The target is a Hymenobacter protein containing a lysozyme inhibitor LprI-like N-terminal domain. Its site combines a long helix near the N-terminus, hydrophobic at first and more polar farther along, with a loop and helical stretch later in the chain.

Target sequence: MKKGVLLVALLVASLAATAQTQAAMNAKTCGEYRKADQQLNQLYQQVLKLYAKDAVFLKAFKASQVAWLKFRDAQTEALFPKQPTEVKQVTYGSVYSLCNCQSLTSLTNDRNKQLKVWVVGIEEGDVCSGSVRRKAQ

Starting binder, a 94-residue helical miniprotein: PEEMLEALLKMLQEMKEELQKFEKERKARGNDEGDEEIEELLKAVEILKKQAEEMMEDDDDENMFEDIIKFAKAIVALLTALYEFLAELEEAAQ

Folding the sequences together gives this model.
């Protein structure tokens, strides 16, 4: 009886230690996603400010952001699909949150690169820049 | 083996009850923050309880080793999700 209680306690402690380690790794990776998401929001607001007098552009730009958010959500669902009766962490394992946040970070960094073009602007003479502003000199 | 499964099943039941109590207390204060995460954790607990119950009633030794490994991975996944939720609550309380 006392040996059986000890074995169960050791098993539970081992599983808990594994879970704590995985949770810390997941949190670190999802912290990187939160940083990328914060940058996205900052870049979006910078574009709104820089182009505040260009209503035609802002209407199109806001629509592009809504479409991108829908794409982001659809892409992550395609990567980790589940039935309504399932829980993603159980279906895909304890690493799910880490893998999901890595995918979100990649998608969000690509979008941030696109938004930075509007924020930074382009050099005079780039004939494919469209609505992008000219850099300040 | 079967005694370990019974102990883990009891642990899962206790976890369910504590999560339900935690959810009820937060709703009583008008706080619905984290309700979706709590419900997903509760659903995961039910999945694991059913899995443990099926393992205890199944006398097919052919799949016993695979079933034990699968169950252990599911327990780690549940605990990982719980620790992530608790960490989020602690960060929000700062």
């Amino acid at each position: 009886m006392k040996k059986g209680v000890l074995l169960v306690a050791l098993l539970v402690a081992s599983l808990a230690a594994t879970a704590q380690t995985q949770a810390a790794m997941n949190a670190k990776t999802c912290g990187e996603y939160r940083k990328a998401d914060q940058q996205l929001n900052q870049l979006y607001q910078q574009v709104l400010k820089l182009y505040a007098k260009d209503a035609v552009f802002l209407k199109a730009f806001k629509a592009s952001q809504v479409a991108w958010l829908k794409f982001r959500d659809a892409q992550t669902e395609a990567l980790f699909p589940k039935q309504p009766t399932e829980v993603k962490q159980v279906t895909y394992g304890s690493v799910y949150s880490l893998c999901n946040c890595q995918s979100l970070t990649s998608l969000t960094n690509d979008r941030n690169k696109q938004l930075k073009v509007w924020v930074v602007g382009i050099e005079e003479g780039d004939v494919c820049s469209g609505s992008v502003r000219r850099k300040a000199q | 083996p079967e005694e370990m499964l019974e102990a883990l099943l009891k642990m899962l039941q206790e976890m369910k009850e504590e999560l339900q109590k935690f959810e009820k207390e937060r709703k009583a204060r008008g706080n619905d923050e984290g309700d979706e995460e709590i419900e997903e954790l509760l659903k995961a607990v039910e999945i694991l309880k059913k899995q443990a119950e099926e393992m205890m009633e199944d006398d097919d030794d052919e799949n016993m080793f695979e079933d034990i490994i699968k169950f252990a991975k599911a327990i780690v996944a549940l605990l990982t999700a719980l620790y992530e939720f608790l960490a989020e609550l602690e960060e929000a309380a700062q």

All structures and effects described here are computed, so real binding may differ. Each candidate mutates the parent, meaning the best binder so far, and its mutations carry forward only where stated.

## Candidate 1

Binder Lys43 hydrogen-bonds to the backbone of target Pro84 near the like-charged Lys82. Binder Lys43 and Ile47 touch target Val87, and binder Ala72 grazes target Leu15. Would K43I+I47F+A72L be a gain or a loss for predicted binding?

Result: Neither one. Ile43 keeps target Val87, Phe47 moves to target Val90, and Leu72 makes only glancing contact. Relief from charge repulsion may offset losing the hydrogen bond and some packing on target Leu15 and Thr18.

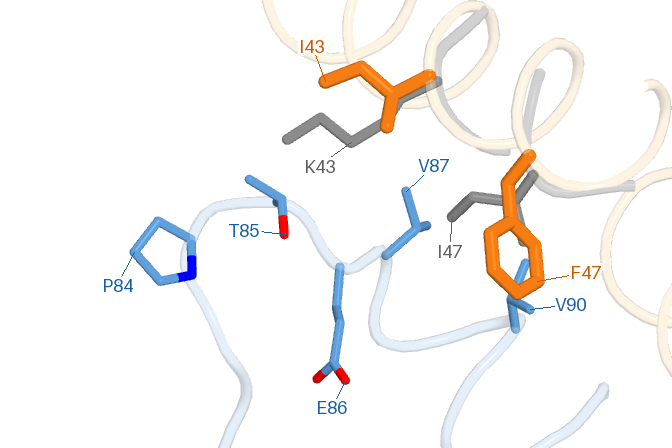
K43I+I47F beside target Pro84, Val87 and Val90, with old side chains gray, new ones orange and target residues blue. These views use one predicted model apiece and draw its polar contacts as dashes; only those that persist from model to model count as bonds in the text.

## Candidate 2

Binder Glu40 brushes target Glu86 and Val87, binder Ile75 meets target Leu15, and binder Leu82 has no steady contact. Is E40D+I75T+L82I predicted to hold the target more firmly?

Result: No, far less firmly. None of the new residues holds a contact, and binder Lys43 disengages. Shortening Ile75 to polar threonine may cost more than new polar bonds to target Ser97 and Arg34 return.

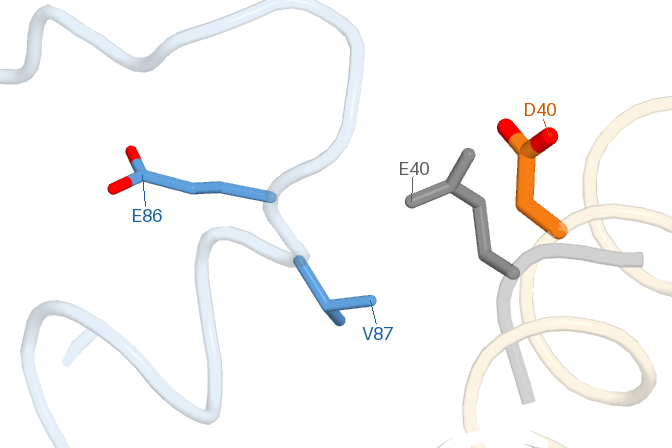
E40D beside target Glu86 and Val87.

## Candidate 3

Binder Ala52 has no steady contact, while Tyr83 rests on target Ala19 and Gln20. Does A52V+Y83L make a weaker binder?

Result: Yes, weaker in the prediction. Leu83 keeps both partners and adds target Ala23, but binder Lys43 leaves the target loop. The binder may have shifted, and either mutation could be responsible.

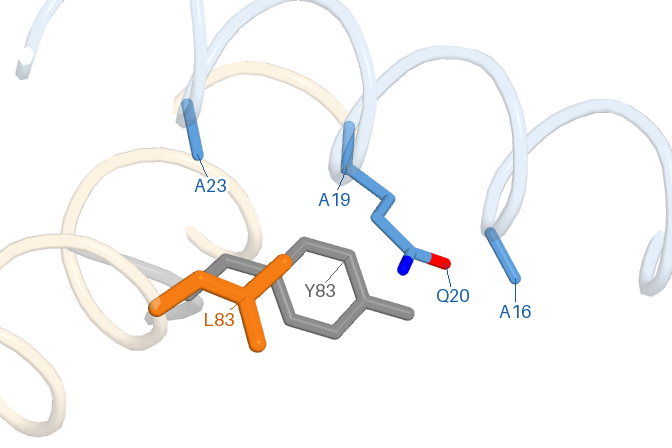
Y83L beside target Ala19, Gln20 and Ala23.

## Candidate 4

Binder Met11 and Leu79 touch target Val12 and Leu15 respectively, and binder Glu84 hydrogen-bonds to target Asn26. Does M11A+L79F+E84L make the binder stick better?

Result: No, predicted binding is much worse. No reliable bound arrangement emerges. Lost hydrophobic reach, crowding and leucine's inability to supply that hydrogen bond are all plausible causes.

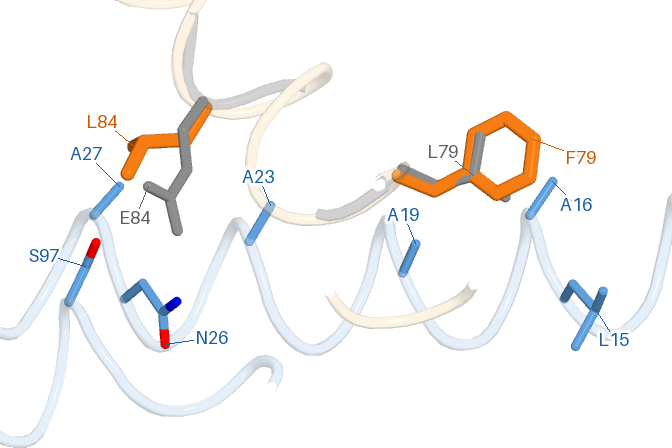
L79F+E84L beside target Leu15, Ala23 and Asn26.

## Candidate 5

Binder Val76 touches target Leu15, Thr18 and Ala19, and binder Tyr83 covers target Ala19 and Gln20. If only improvements are worth making, does V76K+Y83F qualify?

Result: It doesn't; predicted binding is flat. Lys76 trades target Leu15 for Ser94, and Phe83 adds target Ala16. Position 76 apparently tolerates a long polar side chain, and the tyrosine hydroxyl seems dispensable.

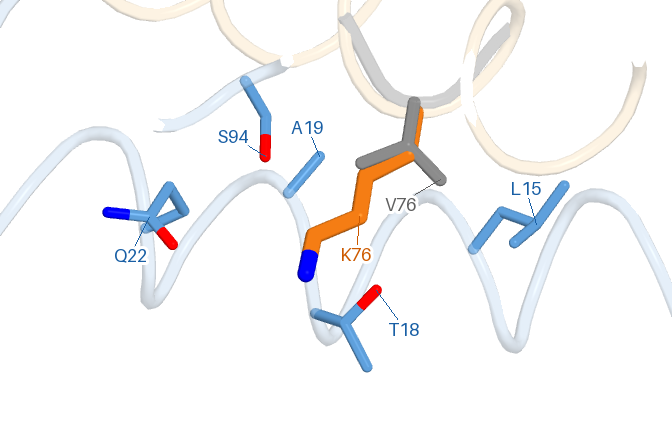
V76K beside target Leu15, Thr18, Ala19 and Ser94.

## Candidate 6

Binder Met4 meets target Leu11, binder Ala44 meets target Val87, and binder Ala77 sits against target Gly93 and Ser94. Would M4Y+A44Y+A77V be a gain or a loss?

Result: A large predicted loss. The binder's placement becomes uncertain. Enlarging closely packed alanines probably holds the surfaces apart, though Tyr4 may contribute.

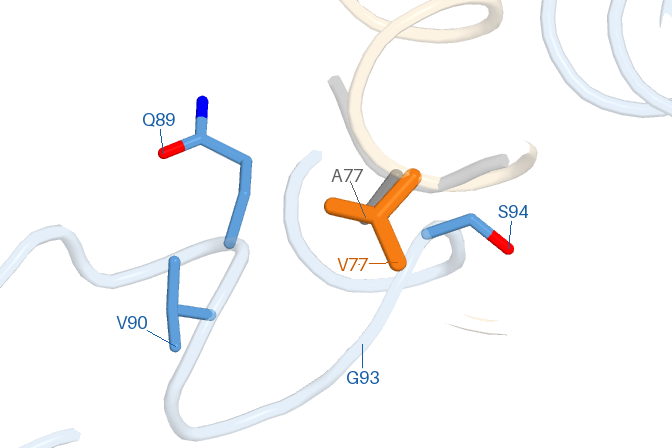
A77V beside target Gly93 and Ser94.

## Candidate 7

Binder Ala7, Ile47 and Val76 touch target Val8, Val87 and Leu15 respectively. Does A7L+I47N+V76L leave the target more firmly bound?

Result: No, less firmly, as modelled. Leu7 adds target Leu11, but Leu76 loses target Leu15, Asn47 only skims target Thr85, and binder Lys43 disengages. Polar asparagine is probably a poor partner for target Val87.

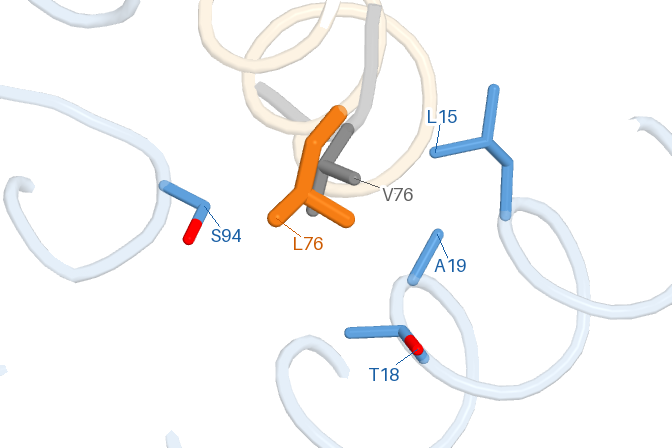
V76L beside target Leu15, Thr18 and Ala19.

## Candidate 8

Binder Glu40 grazes target Glu86 and Val87, while binder Leu48 and Ala81 touch target Val90 and Gln89 respectively. Does E40M+L48A+A81K weaken the binder?

Result: Yes, it is predicted to be far weaker. The complex is too uncertain to show contacts. Trimming Leu48 may remove hydrophobic support, and Lys81 may bury a charge.

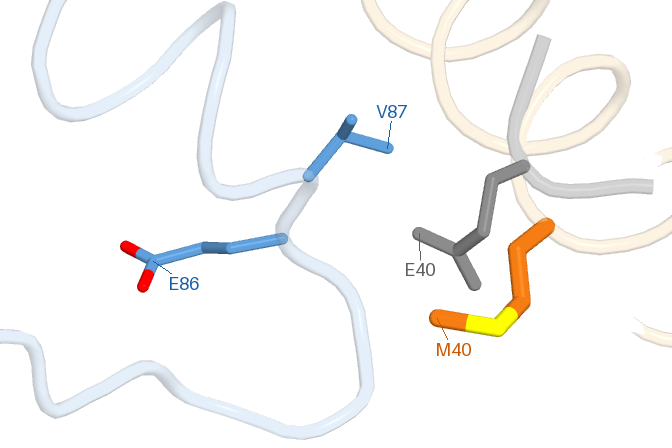
E40M, overlaid on the parent's pose, beside target Glu86 and Val87.

## Candidate 9

Binder Ala81 touches target Gln89, and binder Glu84 lies across target Ala23 to bond with Asn26. Does A81Q+E84W help the binder stick?

Result: No, expected binding is much worse. No dependable docking remains. Bulky tryptophan may fit poorly where an acid accepts a hydrogen bond, but its effect is not separated from that of Gln81.

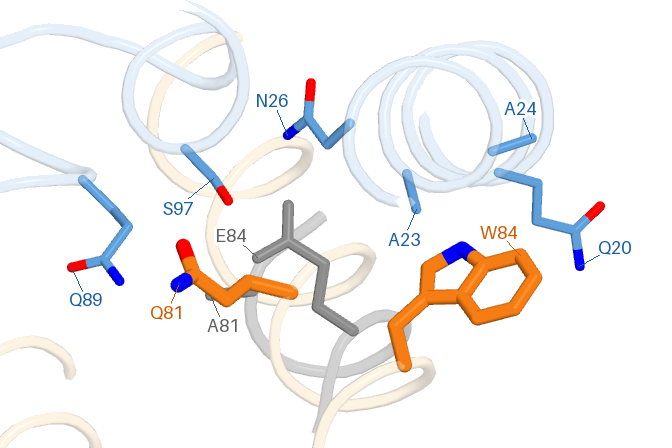
A81Q+E84W, overlaid on the parent's pose, beside target Ala23, Asn26 and Gln89.

## Candidate 10

Binder Ala7 and Ala44 nestle against target Val8 and Val87 respectively. Does A7E+A44L qualify as an improvement?

Result: It doesn't; predicted binding drops sharply. The binder finds no clear placement. A charge facing valine is likely unfavorable, and leucine may overfill the space at 44.

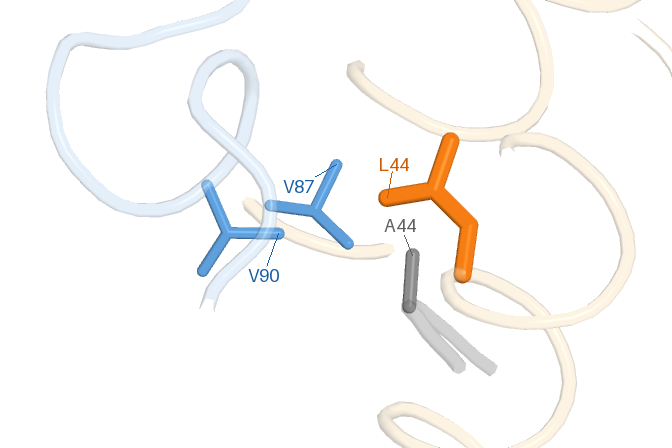
A44L beside target Val87 and Val90.

## Candidate 11

Binder Ala44 faces target Val87, and binder Val76 meets target Leu15, Thr18 and Ala19. Would A44F+V76S be a gain or a loss?

Result: A large computed loss. The bound arrangement is unresolved. Enlarging Ala44 again accompanies a steep decline, suggesting crowding, although serine may also give up useful packing.

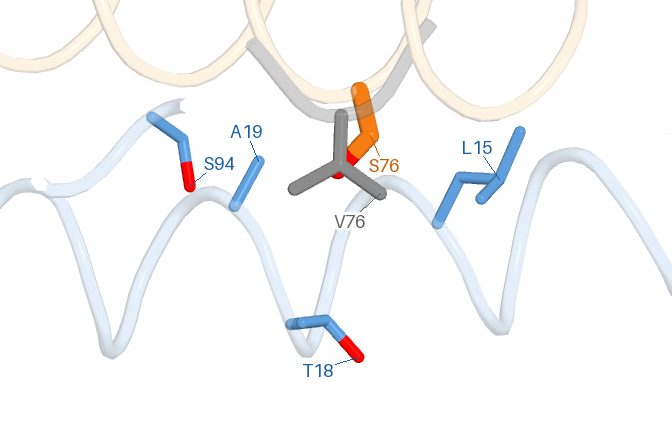
V76S beside target Leu15, Thr18 and Ala19.

## Candidate 12

Binder Ala81 touches target Gln89, and binder Glu91 scarcely reaches target Arg34. Does A81M+E91R hold the target more firmly than the parent does?

Result: Yes, more firmly in the prediction, and this becomes the parent. Met81 spans target Val87 and Gln89, while binder Leu8 gains target Val8. Flexible, hydrophobic methionine is the likelier contributor, since Arg91 sits near the like charge of target Arg34, but neither mutation is tested alone.

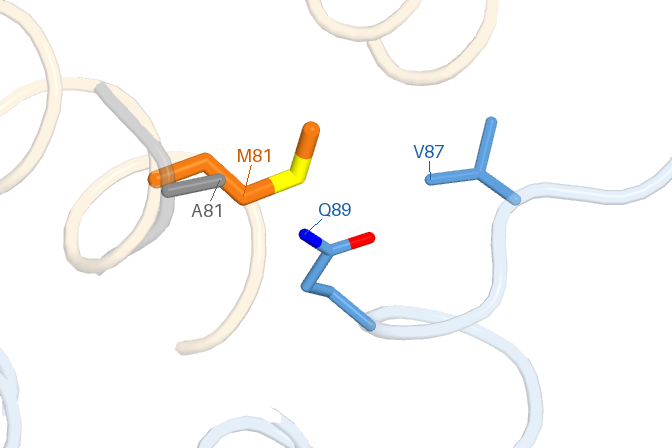
A81M beside target Val87 and Gln89.

## Candidate 13

Binder Ala7 touches target Val8, binder Met81 covers target Val87 and Gln89, and binder Glu84 bonds to target Asn26 and Ser97. Does A7T+M81S+E84R make a weaker binder?

Result: Yes, far weaker by prediction. No trustworthy complex forms. Serine probably forfeits methionine's packing, and arginine cannot accept hydrogen bonds as the acid does.

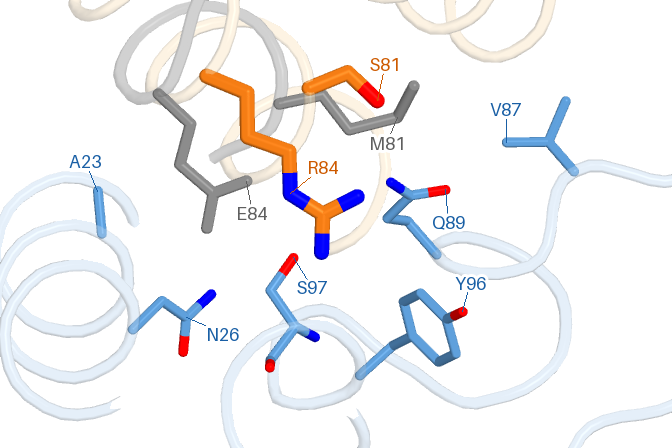
M81S+E84R, overlaid on the parent's pose, beside target Asn26, Val87, Gln89 and Ser97.

## Candidate 14

Binder Ala44 meets target Val87, binder Tyr83 covers target Ala16, Ala19 and Gln20, and binder Glu84 bonds to target Asn26 and Ser97. Does A44I+Y83L+E84S make the binder stick better?

Result: No, modelled binding is much worse. Its position is uncertain, but crowding at 44, losing the ring at 83 and removing the acid at 84 could each contribute.

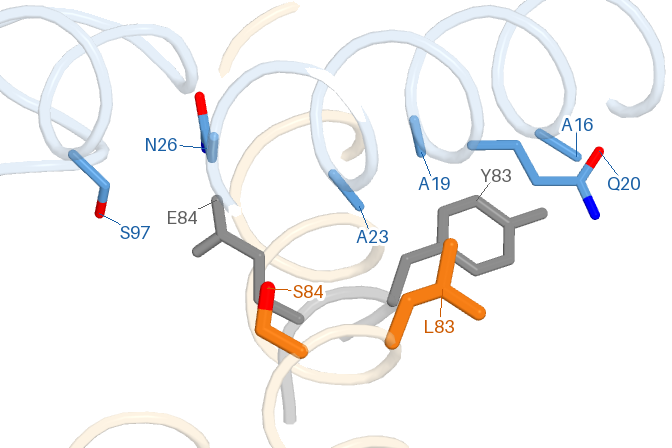
Y83L+E84S beside target Ala19, Gln20, Asn26 and Ser97.

## Candidate 15

Binder Ala72 brushes target Leu15, and binder Ala77 lies against target Gln89 and Ser94. Does A72G+A77L qualify as an improvement?

Result: It doesn't; predicted binding falls steeply. Leu77 adds target Val90, yet the binder's first helix loses target Val8. Extra bulk may tilt the binder, and glycine may loosen its third helix.

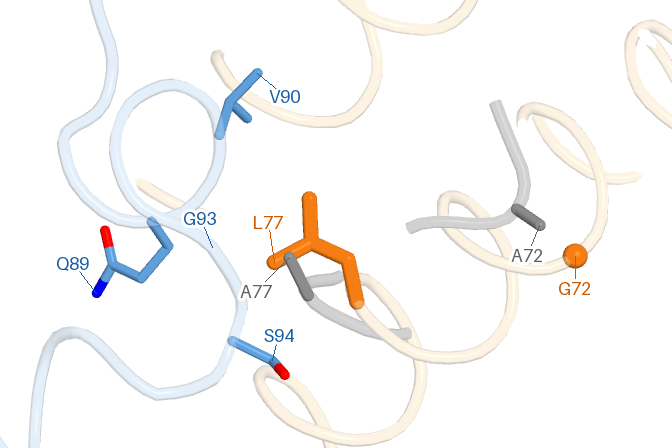
A72G+A77L with target Gln89, Val90 and Ser94.

## Candidate 16

Binder Ala72 grazes target Leu15, binder Val76 touches target Leu15, Thr18 and Ala19, and binder Glu84 bonds to target Asn26 and Ser97. Would A72M+V76E+E84D be a gain or a loss?

Result: A predicted gain, and this becomes the parent. Met72 reaches target Leu11. Glu76 keeps target Thr18 and Ala19 and hydrogen-bonds to target Ser94, while Asp84 retains the bond to target Asn26. Added hydrophobic packing and polar pairing may both help, though their shares are unknown.

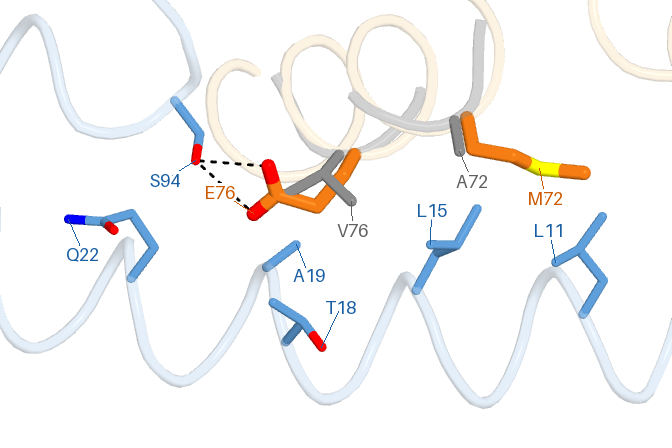
A72M+V76E beside target Leu11, Thr18, Ala19 and Ser94.

## Candidate 17

Binder Met4 rests on target Leu7, while binder Phe22 and Phe71 have no lasting target contact. Does M4Q+F22I+F71V leave the target more firmly bound?

Result: No, less firmly, as computed. Gln4 only skims target Gly4, Leu7 and Val8, and binder Glu76 loses target Ala19. Glutamine likely suits this greasy patch less well, and removing the rings may disturb the binder's own packing.

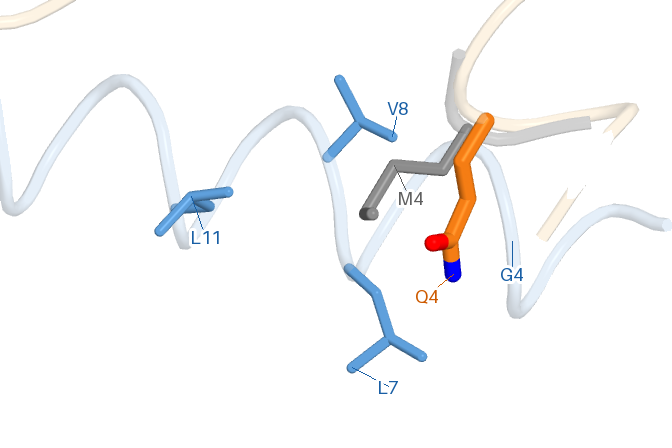
M4Q beside target Gly4, Leu7 and Val8.

## Candidate 18

Binder Ala77 touches target Ser94, and binder Leu79 meets target Leu15 and Ala16. Does A77I+L79M weaken the binder?

Result: Yes, predicted binding is far weaker. Met79 keeps the same partners, but Ile77 shifts to target Gln89 and Val90, and the binder's first helix loses target Gly4, Leu7 and Val8. As in candidate 15, bulk at 77 may pry that helix away.

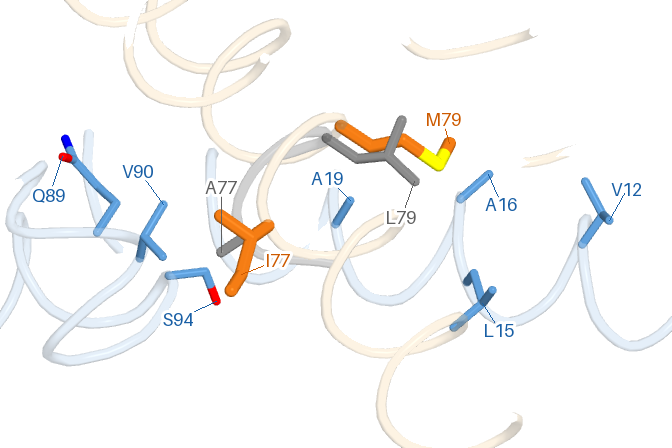
A77I+L79M beside target Leu15, Ala16, Gln89, Val90 and Ser94.

## What the predictions favor

The best design is candidate 16, carrying A72M+V76E+A81M+E84D+E91R, and its predicted binding is far better than the starting binder's.

Final sequence: PEEMLEALLKMLQEMKEELQKFEKERKARGNDEGDEEIEELLKAVEILKKQAEEMMEDDDDENMFEDIIKFMKAIEALLTMLYDFLAELERAAQ

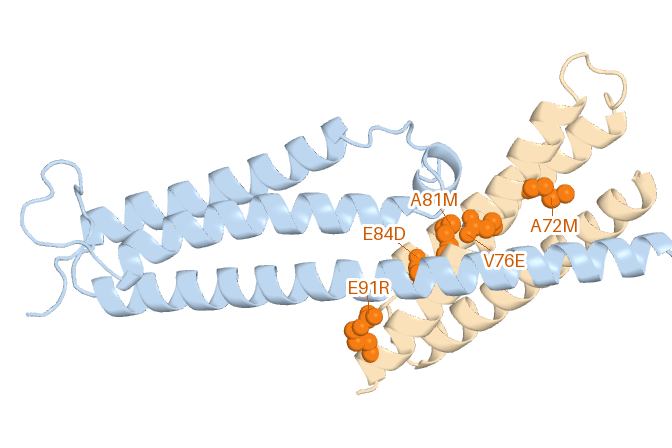
The final complex, with the target pale blue, the binder pale orange and side chains changed from the start as orange spheres.

The predictions favor hydrophobic cover for the target helix from Leu7 to Ala16, supplied by binder Met4, Ala7, Leu8, Met11, Met72, Ile75 and Leu79. Farther along, binder Thr80 bridges target Ala19, Gln22, Ala23 and Ser94. Around it, the favored choices are an aromatic ring at 83, an acid at 84 for target Asn26, and a long polar side chain at 76, such as glutamate, reaching target Ser94.

Around target Val87, they favor hydrophobic side chains at binder 47 and 81, with binder Lys43 bonding to the loop backbone, though that bond appears replaceable. The contacts do not establish a benefit from binder Arg91.

Binder positions 44 and 77 are best left as alanine, since every candidate enlarging either has much worse predicted binding. The predictions also discourage removing the acid at 84 or placing polar residues against the hydrophobic patches. Because the mutations come in groups, these preferences are inferences from patterns across candidates.